Target, an AsnC family transcriptional regulator from Paraburkholderia: MTSQDQDPIGAAPSSLTVRAAAGQLRIIPVWQALGQHAAHAKRIRVHCSRKQDFFEMTVTFESVSPTALTDITRRLSAQPWVVAASLHTAPASPPRGDS

Starting antibody Fv, heavy and light variable domains: VH: QVQLVQSGAEVKKPGASVKVSCKGSGYFSTNDDFHWVRQAPGQRLEWIGEIELLYDITRYNQKFKGRVTLTVDISASTAYMELSSLRSEDTAVYYCARAHVFKNRMDIWGQGTLVTVSS VL: DVVMTQSPLSLPVTPGEPASISCRSSQSRNAPILARSLNWYLQKPGQSPQLLIYGASKRASGVPDRFSGSGSGTDFTLKISRVEAEDVGVYYCMQGFVIPFTFGQGTKVEIK

Predicted structure:
Amino acid sequence: MTSQDQDPIGAAPSSLTVRAAAGQLRIIPVWQALGQHAAHAKRIRVHCSRKQDFFEMTVTFESVSPTALTDITRRLSAQPWVVAASLHTAPASPPRGDS
Amino acid sequence: QVQLVQSGAEVKKPGASVKVSCKGSGYFSTNDDFHWVRQAPGQRLEWIGEIELLYDITRYNQKFKGRVTLTVDISASTAYMELSSLRSEDTAVYYCARAHVFKNRMDIWGQGTLVTVSS
Amino acid sequence: DVVMTQSPLSLPVTPGEPASISCRSSQSRNAPILARSLNWYLQKPGQSPQLLIYGASKRASGVPDRFSGSGSGTDFTLKISRVEAEDVGVYYCMQGFVIPFTFGQGTKVEIK
């Protein structure tokens, strides 16, 4: 019973990645686009490769619904400086049995 | 507390490869990230790369430009780092470290593996 | 790559006295969120690094309260309110935000 007081929805971790051409990543606009969900961002990575011509930012969330992040991802994908935005959601996987 | 135990010291010649293992005392979770960091004698710590188990994403320091491969065998609770085309400058202690995907810090470290590259 | 610059590089201290170590990032455009990934490690002689402070100011489990971290933007400080003999070693700041992650040069704290 107690474990069911929390949201039963896809509480699995989600990770949003935004890629731009080298030098074109706008970190603060990505952060601002998260809105209220920024408080649930647990890990942030920026990967800069001028040699491969990309900069990208990845934000990992605990306890944010995939639906909320999908809308943010779509809006970020529409911005002219964004080459790609993607959302990785852990599958609602069975007991992994990591023996 | 979880421990990470690394394979023993290695002596290699230039041009060879080395594969260092990092075994956990308990099971790995898909929420674990594994990092590799090295320290040449008298030098600062240098980050090599990470592997994120949750998303199966691996990221590398471009300094190593295709010479490093990180893998994890979850069923064996063991992370691996392979570094190829070794040079004398690769002589260092190599550490593995664990970070929880939600904790954004390397909070558990292996004991280190000395890799010596000499002719 | 983001350069982390520590000062001082060598810090001889008398037991019981305070110590202060600064760390500065070369990357200012990331400053609003860099602190979330700013960590401090201690490497005692002959040992692996150990986490002391994460998120610029939060103590890791088991770390005595004489250690404190502060800072924002590009400037961060680690303080030891009263140095003990067991605190000797090399202290590193690290940014875990921009890949590749980078460490400062280290500050060697030793008893004088």
């Amino acid at each position: 019973m107690t474990s069911q007081d929390q949201d039963p929805i896809g509480a699995a971790p989600s990770s949003l990645t935004v890629r731009a051409a080298a030098g074109q990543l706008r970190i603060i606009p990505v952060w601002q686009a998260l809105g209220q969900h920024a408080a649930h961002a647990k890990r942030i990575r920026v990967h800069c490769s001028r040699k491969q011509d990309f900069f990208e930012m990845t934000v990992t969330f605990e306890s944010v619904s995939p639906t909320a992040l999908t809308d943010i991802t779509r809006r970020l994908s529409a911005q002219p400086w964004v080459v790609a935005a993607s959302l990785h959601t852990a599958p609602a996987s069975p007991p992994r049995g990591d023996s | 507390q979880v421990q990470l135990v690394q394979s023993g010291a290695e002596v290699k010649k230039p041009g060879a490869s080395v594969k260092v293992s990092c075994k956990g005392s308990g099971y790995f979770s898909t929420n674990d990230d594994f990092h590799w960091v090295r320290q040449a004698p008298g030098q600062r710590l240098e980050w090599i790369g990470e592997i994120e188990l949750l998303y199966d994403i691996t990221r590398y320091n471009q300094k190593f430009k295709g010479r490093v491969t990180l893998t994890v065998d979850i069923s064996a609770s063991t992370a691996y780092m392979e570094l190829s085309s070794l040079r004398s400058e690769d002589t260092a202690v190599y550490y593995c470290a664990r970070a929880h995907v939600f904790k954004n810090r390397m909070d558990i470290w292996g004991q280190g593996t000395l890799v010596t590259v000499s002719s | 790559d983001v350069v982390m610059t520590q000062s001082p590089l060598s810090l001889p201290v008398t037991p019981g006295e305070p110590a202060s170590i600064s760390c500065r990032s070369s990357q200012s455009r990331n400053a609003p969120i860099l602190a979330r990934s700013l960590n401090w490690y201690l490497q005692k002689p002959g040992q692996s690094p150990q986490l002391l402070i994460y998120g610029a100011s939060k103590r890791a489990s088991g770390v005595p309260d004489r250690f404190s971290g502060s800072g924002s933007g590009t400037d961060f400080t680690l303080k030891i309110s009263r140095v003990e003999a067991e605190d000797v070693g090399v202290y590193y700041c690290m940014q875990g935000f921009v890949i590749p992650f980078t460490f400062g040069q280290g500050t060697k704290v030793e008893i004088k």

The site centred on a target strand running from K42 to V46. Its arginines, R43 and R45, faced acidic heavy-chain residues, while I44 and V46 formed a hydrophobic surface with helical I27 and W31 beneath the light chain. The heavy chain also reached a patch around target P13, S15, H88 and A90. Residues are numbered sequentially along each chain, not by an antibody scheme. All structures and outcomes were computed rather than measured. Each candidate was built on and compared with the working design, the best sequence up to that point.

For heavy-chain F28H with light-chain I33K, the predicted verdict was severely impaired binding. Heavy-chain F28 had made no stable target contact, whereas light-chain I33 in CDR-L1 had rested against target W31 and I44. The candidate could not be placed reliably. A charge on that hydrophobic surface was a plausible cause, although the mutations were not tested separately.

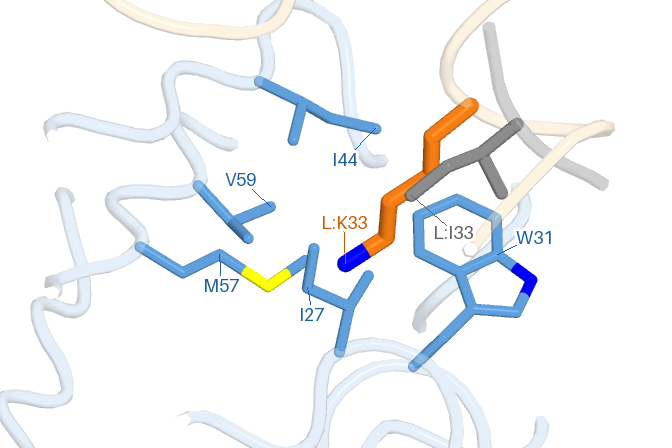
Light-chain I33K laid onto the earlier pose near target I27, W31 and I44, with the old side chain gray, the new one orange and target residues blue. Here and below, any dashes link polar atoms that lie close in one sampled model; some don't hold up in repeat predictions, and the text doesn't count them.

For the light-chain I33Y candidate, predicted binding strength fell sharply. No dependable binding mode replaced the one in which isoleucine met target W31 and I44. Tyrosine is bulkier and carries a hydroxyl, so the result suggested a space better suited to a compact aliphatic group.

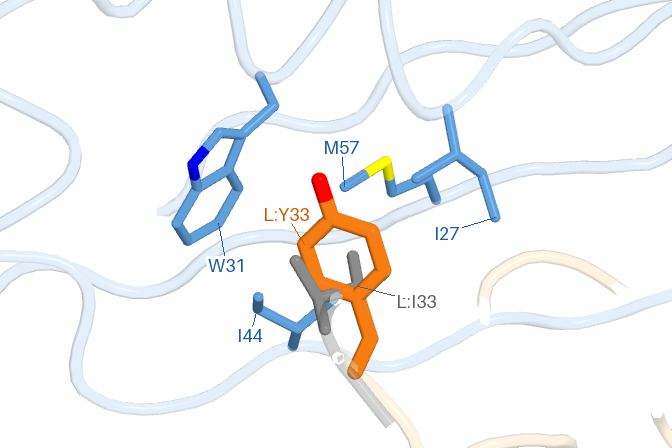
Light-chain I33Y beside target I27, W31, I44 and M57.

When heavy-chain E50D was introduced, modelled binding declined steeply. The CDR-H2 glutamate had formed a salt bridge with target R45, and the aspartate candidate had no well-defined pose. Aspartate keeps the charge but is one methylene shorter, which suggested that reach mattered here.

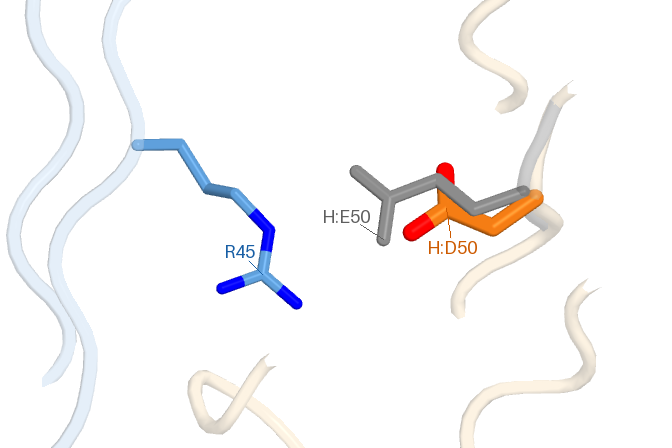
Heavy-chain E50D laid onto the earlier pose, with target R45.

Heavy-chain F102Q was evaluated next, and the prediction was strongly unfavorable. The CDR-H3 phenylalanine had lain against target P13, K42 and E62, but with glutamine the complex became uncertain. A flexible polar amide may have fitted poorly against the proline ring and the aliphatic stems of the charged residues.

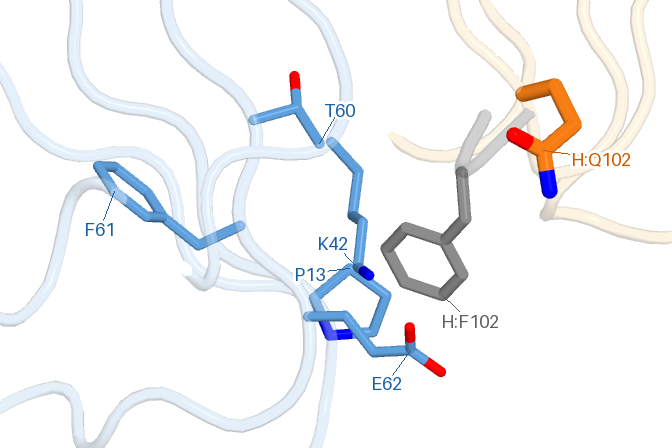
Heavy-chain F102Q laid onto the earlier pose near target P13, K42 and E62.

Light-chain I33V/R36A reduced predicted target engagement relative to the working design. Both original side chains had touched target W31, with I33 also reaching target I44 and R36 hydrogen bonding to the backbone of target A41. The new contacts could not be assigned reliably. Shortening both residues probably left the tryptophan less covered, but their separate effects were unknown.

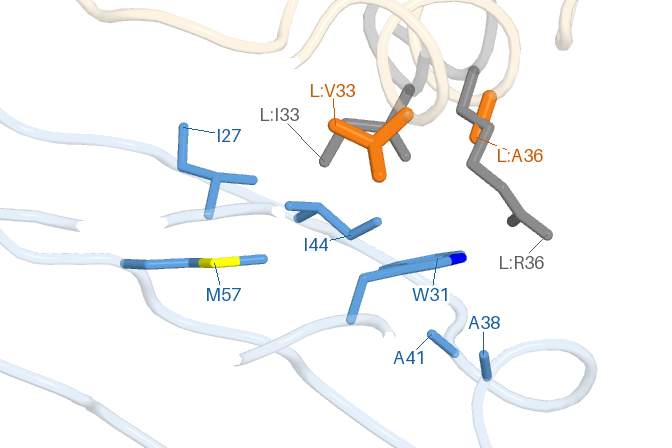
Light-chain I33V/R36A with target W31, A38, A41 and I44.

With light-chain F101Y, the computed verdict was a large impairment. This CDR-L3 ring had packed against target R45, and the tyrosine candidate gave no trustworthy pose. Since only a hydroxyl was added, the ring tip may have lacked the room or the hydrogen-bonding partner that a polar group needs.

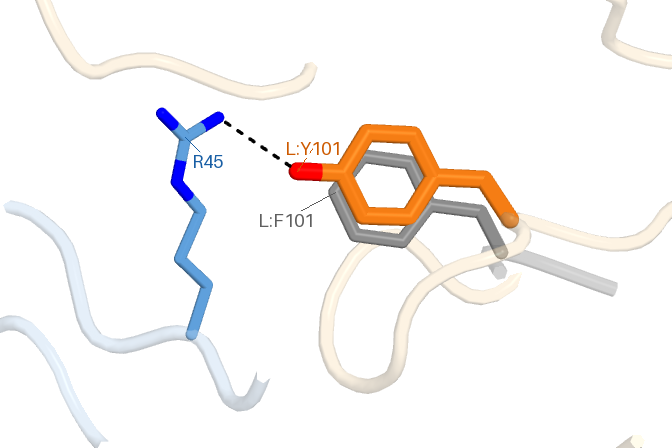
Light-chain F101Y beside target R45.

For the heavy-chain E50R candidate, expected binding strength dropped greatly. The mutation removed the acid paired with target R45, and no reliable complex emerged. Repulsion between arginines was a likely contributor. Together with E50D, this suggested that the position needed both the charge and the length of glutamate.

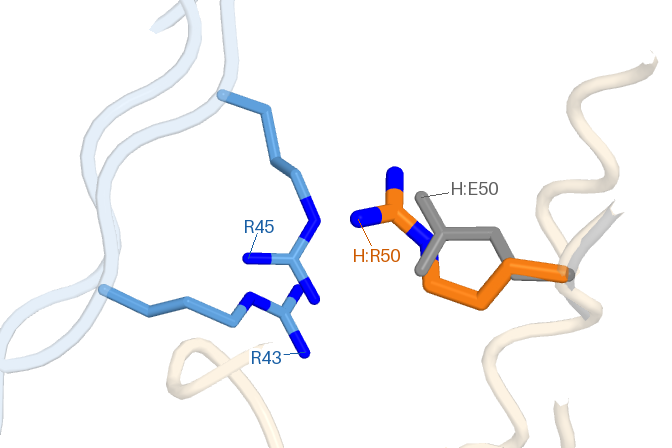
Heavy-chain E50R laid onto the earlier pose near target R43 and R45.

When heavy-chain F102T was introduced, predicted binding held about steady, and the mutation was not carried forward. Threonine kept the contacts with target P13, K42 and E62. Neighbouring heavy-chain V101 gained packing against target P13 and a backbone hydrogen bond to target R43, while light-chain F97 lost contact with target I27. An aromatic ring therefore appeared dispensable, and short, branched threonine may have let the loop settle in a way that glutamine did not.

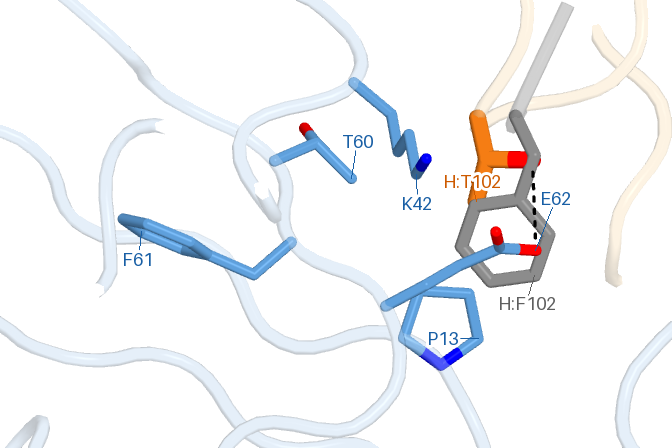
Heavy-chain F102T with target P13, K42, T60 and E62.

Heavy-chain D33Q was assessed, and the computed effect on binding was highly unfavorable. The CDR-H1 aspartate had formed a salt bridge with target R43, whereas the glutamine candidate could not be positioned with confidence. A longer, neutral amide can still accept hydrogen bonds, but it apparently could not replace the charge pair.

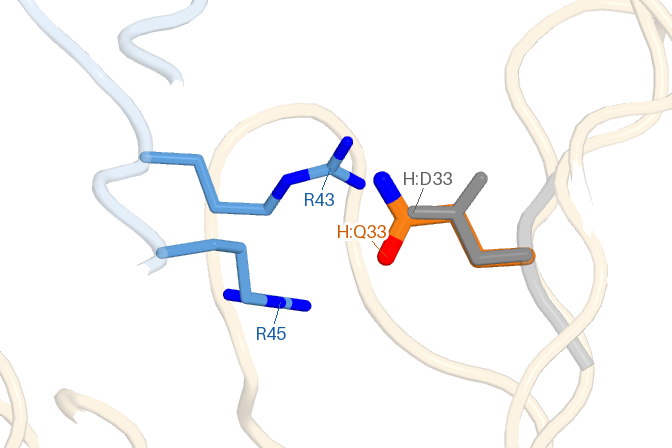
Heavy-chain D33Q laid onto the earlier pose near target R43 and R45.

Heavy-chain Y55F greatly improved predicted target engagement and entered the working design. The CDR-H2 tyrosine had contacted target S15 and H88. Phenylalanine kept those contacts and extended to target P13, S14, T60 and A90, although light-chain I33 lost its packing against target I44. Removing the hydroxyl probably let the ring sit more closely in this patch without the cost of burying a polar group.

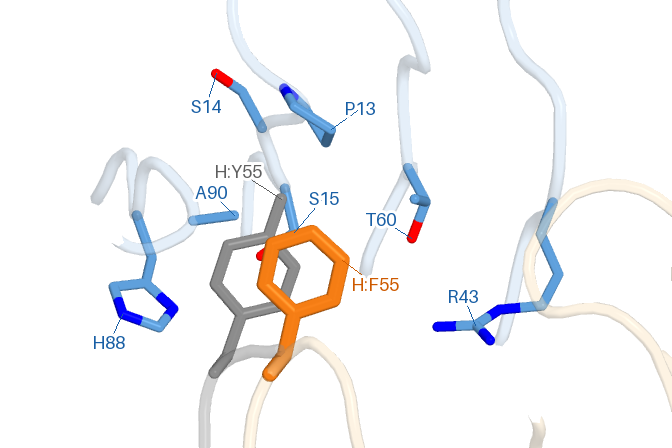
Heavy-chain Y55F among target P13, S14, S15, T60, H88 and A90.

With heavy-chain D33K added to that design, the predicted verdict was a severe loss of binding. Lysine put a positive charge where aspartate had paired with target R43, and the resulting pose was unreliable. Both neutral and basic replacements had now fared badly, consistent with a need for an acid at this position.

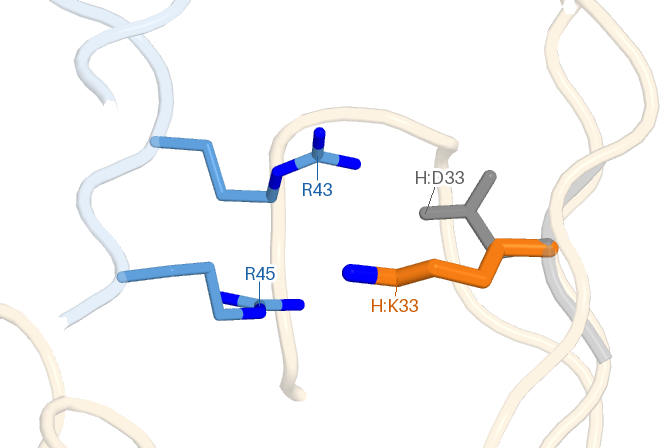
Heavy-chain D33K laid onto the earlier pose near target R43 and R45.

For the heavy-chain V101Y candidate, modelled binding strength stayed about the same, and valine was retained. Valine had only grazed target R43, while tyrosine packed against R43 and T60 and hydrogen bonded to T60. Heavy-chain E50 also gained a salt bridge to target R43, and light-chain I99 reached target R45. However, heavy-chain F55 lost target P13 and S14, and heavy-chain N104 lost target R43, so gains and losses may have cancelled.

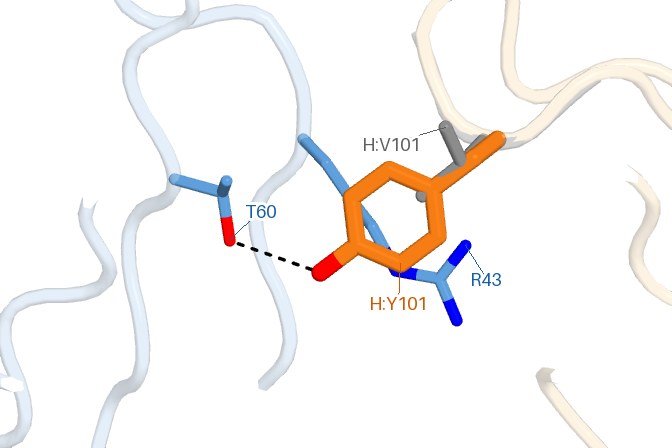
Heavy-chain V101Y with target R43 and T60.

When light-chain V98T/F101Y was introduced, predicted binding declined sharply. Light-chain V98 had been in marginal contact with target V46, and light-chain F101 had rested on target R45. The candidate's own contacts were too uncertain to describe. F101Y had been damaging alone and could account for the result, leaving the effect of V98T unresolved.

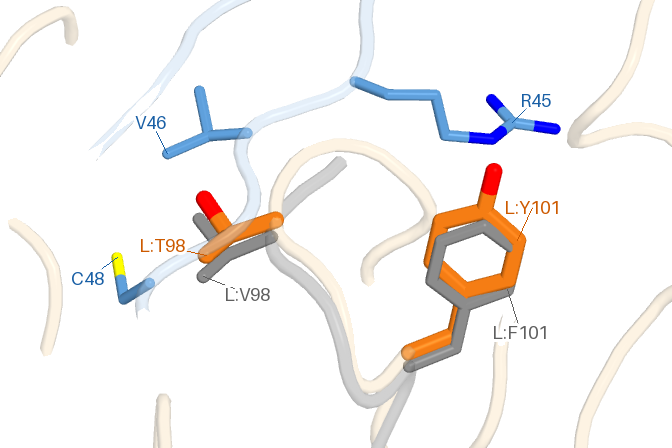
Light-chain V98T/F101Y laid onto the earlier pose near target R45, V46 and C48.

Heavy-chain E52D/V101D was evaluated, and the prediction was strongly unfavorable. At position 52, aspartate kept the salt bridge to target R43 but lost glutamate's packing against it. At position 101, valine's slight touch on R43 gave way to no consistent contact. Elsewhere in the heavy chain, N104 lost its packing on target R43, F102 gained it, and E50 packed against target R45. Poorer coverage of R43 or an unpaired acid near the interface could have been responsible, but the candidate did not distinguish them.

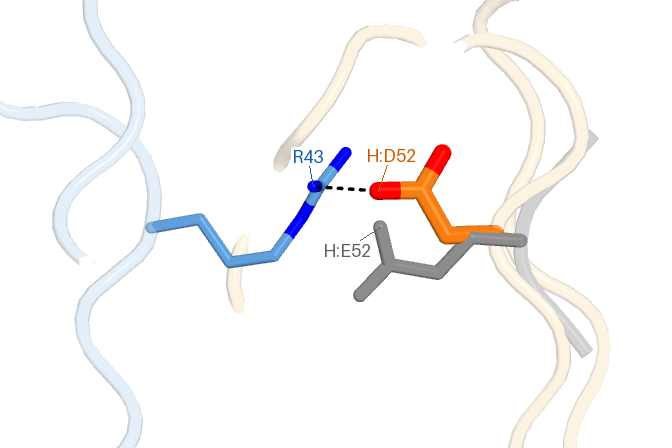
Heavy-chain E52D beside target R43.

Heavy-chain N104D improved computed target engagement and joined Y55F in the working design. The CDR-H3 asparagine had packed against target R43 and hydrogen bonded to target R45. Aspartate preserved the packing and turned the hydrogen bond into a salt bridge, while light-chain I33 gained contact with target I27. The benefit probably came from adding a complementary charge with almost no change in shape.

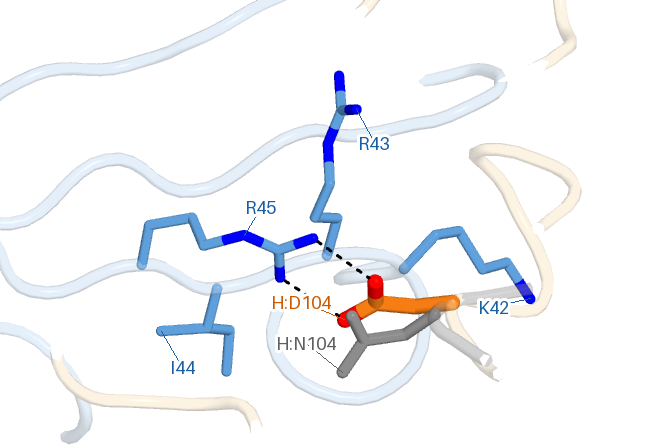
Heavy-chain N104D with target K42, R43, I44 and R45.

For light-chain N30F/F97L, the predicted verdict was improved binding, and both mutations were carried forward. Asparagine had touched only target I27, whereas phenylalanine also reached V46 and C48. Leucine at position 97 gave up target I27 but kept the packing on I44 and V46 and the backbone hydrogen bond with V46. Light-chain R29 gained a hydrogen bond to the target G23 backbone and contact with target F55. Light-chain V98 settled against target V46, and light-chain I99 lost target H47. The smaller leucine may have made room for the new ring, but neither mutation could be credited alone.

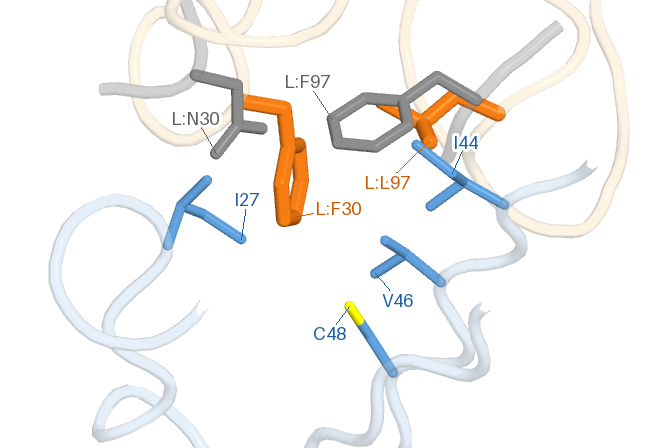
Light-chain N30F/F97L with target I27, I44, V46 and C48.

For the heavy-chain L54I/D104Q candidate, predicted binding strength decreased, and the working design was kept. Isoleucine contacted target P13 and A90 as leucine had. Glutamine still lay against target R43 but exchanged the R45 salt bridge for a hydrogen bond to the target I44 backbone. Heavy-chain V101 also lost its packing on target R43, and heavy-chain R59 brought a like charge near that residue. Loss of the salt bridge was a plausible cause, though a cost from L54I was not excluded.

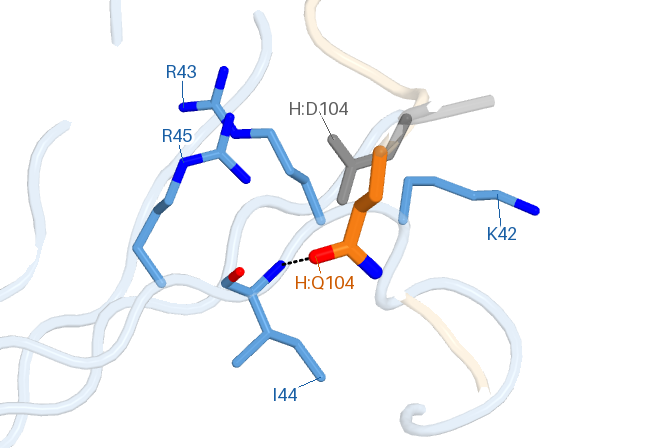
Heavy-chain D104Q with target K42, R43, I44 and R45.

The best design overall carried heavy-chain Y55F/N104D and light-chain N30F/F97L. It had a confidently modelled interface and was predicted to bind far better than the start.

Its sequence was: VH: QVQLVQSGAEVKKPGASVKVSCKGSGYFSTNDDFHWVRQAPGQRLEWIGEIELLFDITRYNQKFKGRVTLTVDISASTAYMELSSLRSEDTAVYYCARAHVFKDRMDIWGQGTLVTVSS VL: DVVMTQSPLSLPVTPGEPASISCRSSQSRFAPILARSLNWYLQKPGQSPQLLIYGASKRASGVPDRFSGSGSGTDFTLKISRVEAEDVGVYYCMQGLVIPFTFGQGTKVEIK

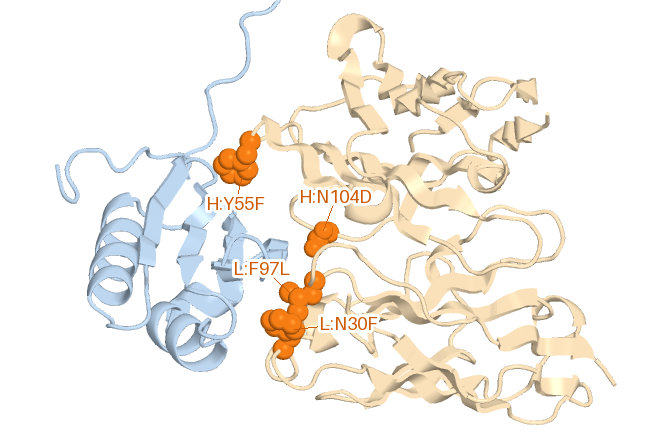
The final complex, with the target pale blue, the binder pale orange and side chains that differ from the start as orange spheres.

Overall, the predictions favored acids of the appropriate length around the target arginines: heavy-chain D33 and E52 at R43, and heavy-chain E50 and D104 at R45. They favored phenylalanine over tyrosine both at heavy-chain 55, on the patch around target P13 and A90, and at light-chain 101, against target R45. The surface formed by target I27, W31, I44 and V46 was best covered by hydrophobic light-chain F30, I33 and L97, with light-chain R36 alongside and the backbone of light-chain 97 and 99 bonded to target V46. Heavy-chain 101 accepted valine or tyrosine, and heavy-chain 102 accepted phenylalanine or threonine but not glutamine. The predictions argued against shortening or reversing the acid at heavy-chain 50, neutralizing or reversing the one at heavy-chain 33, and placing tyrosine, or probably a charge, at light-chain 33.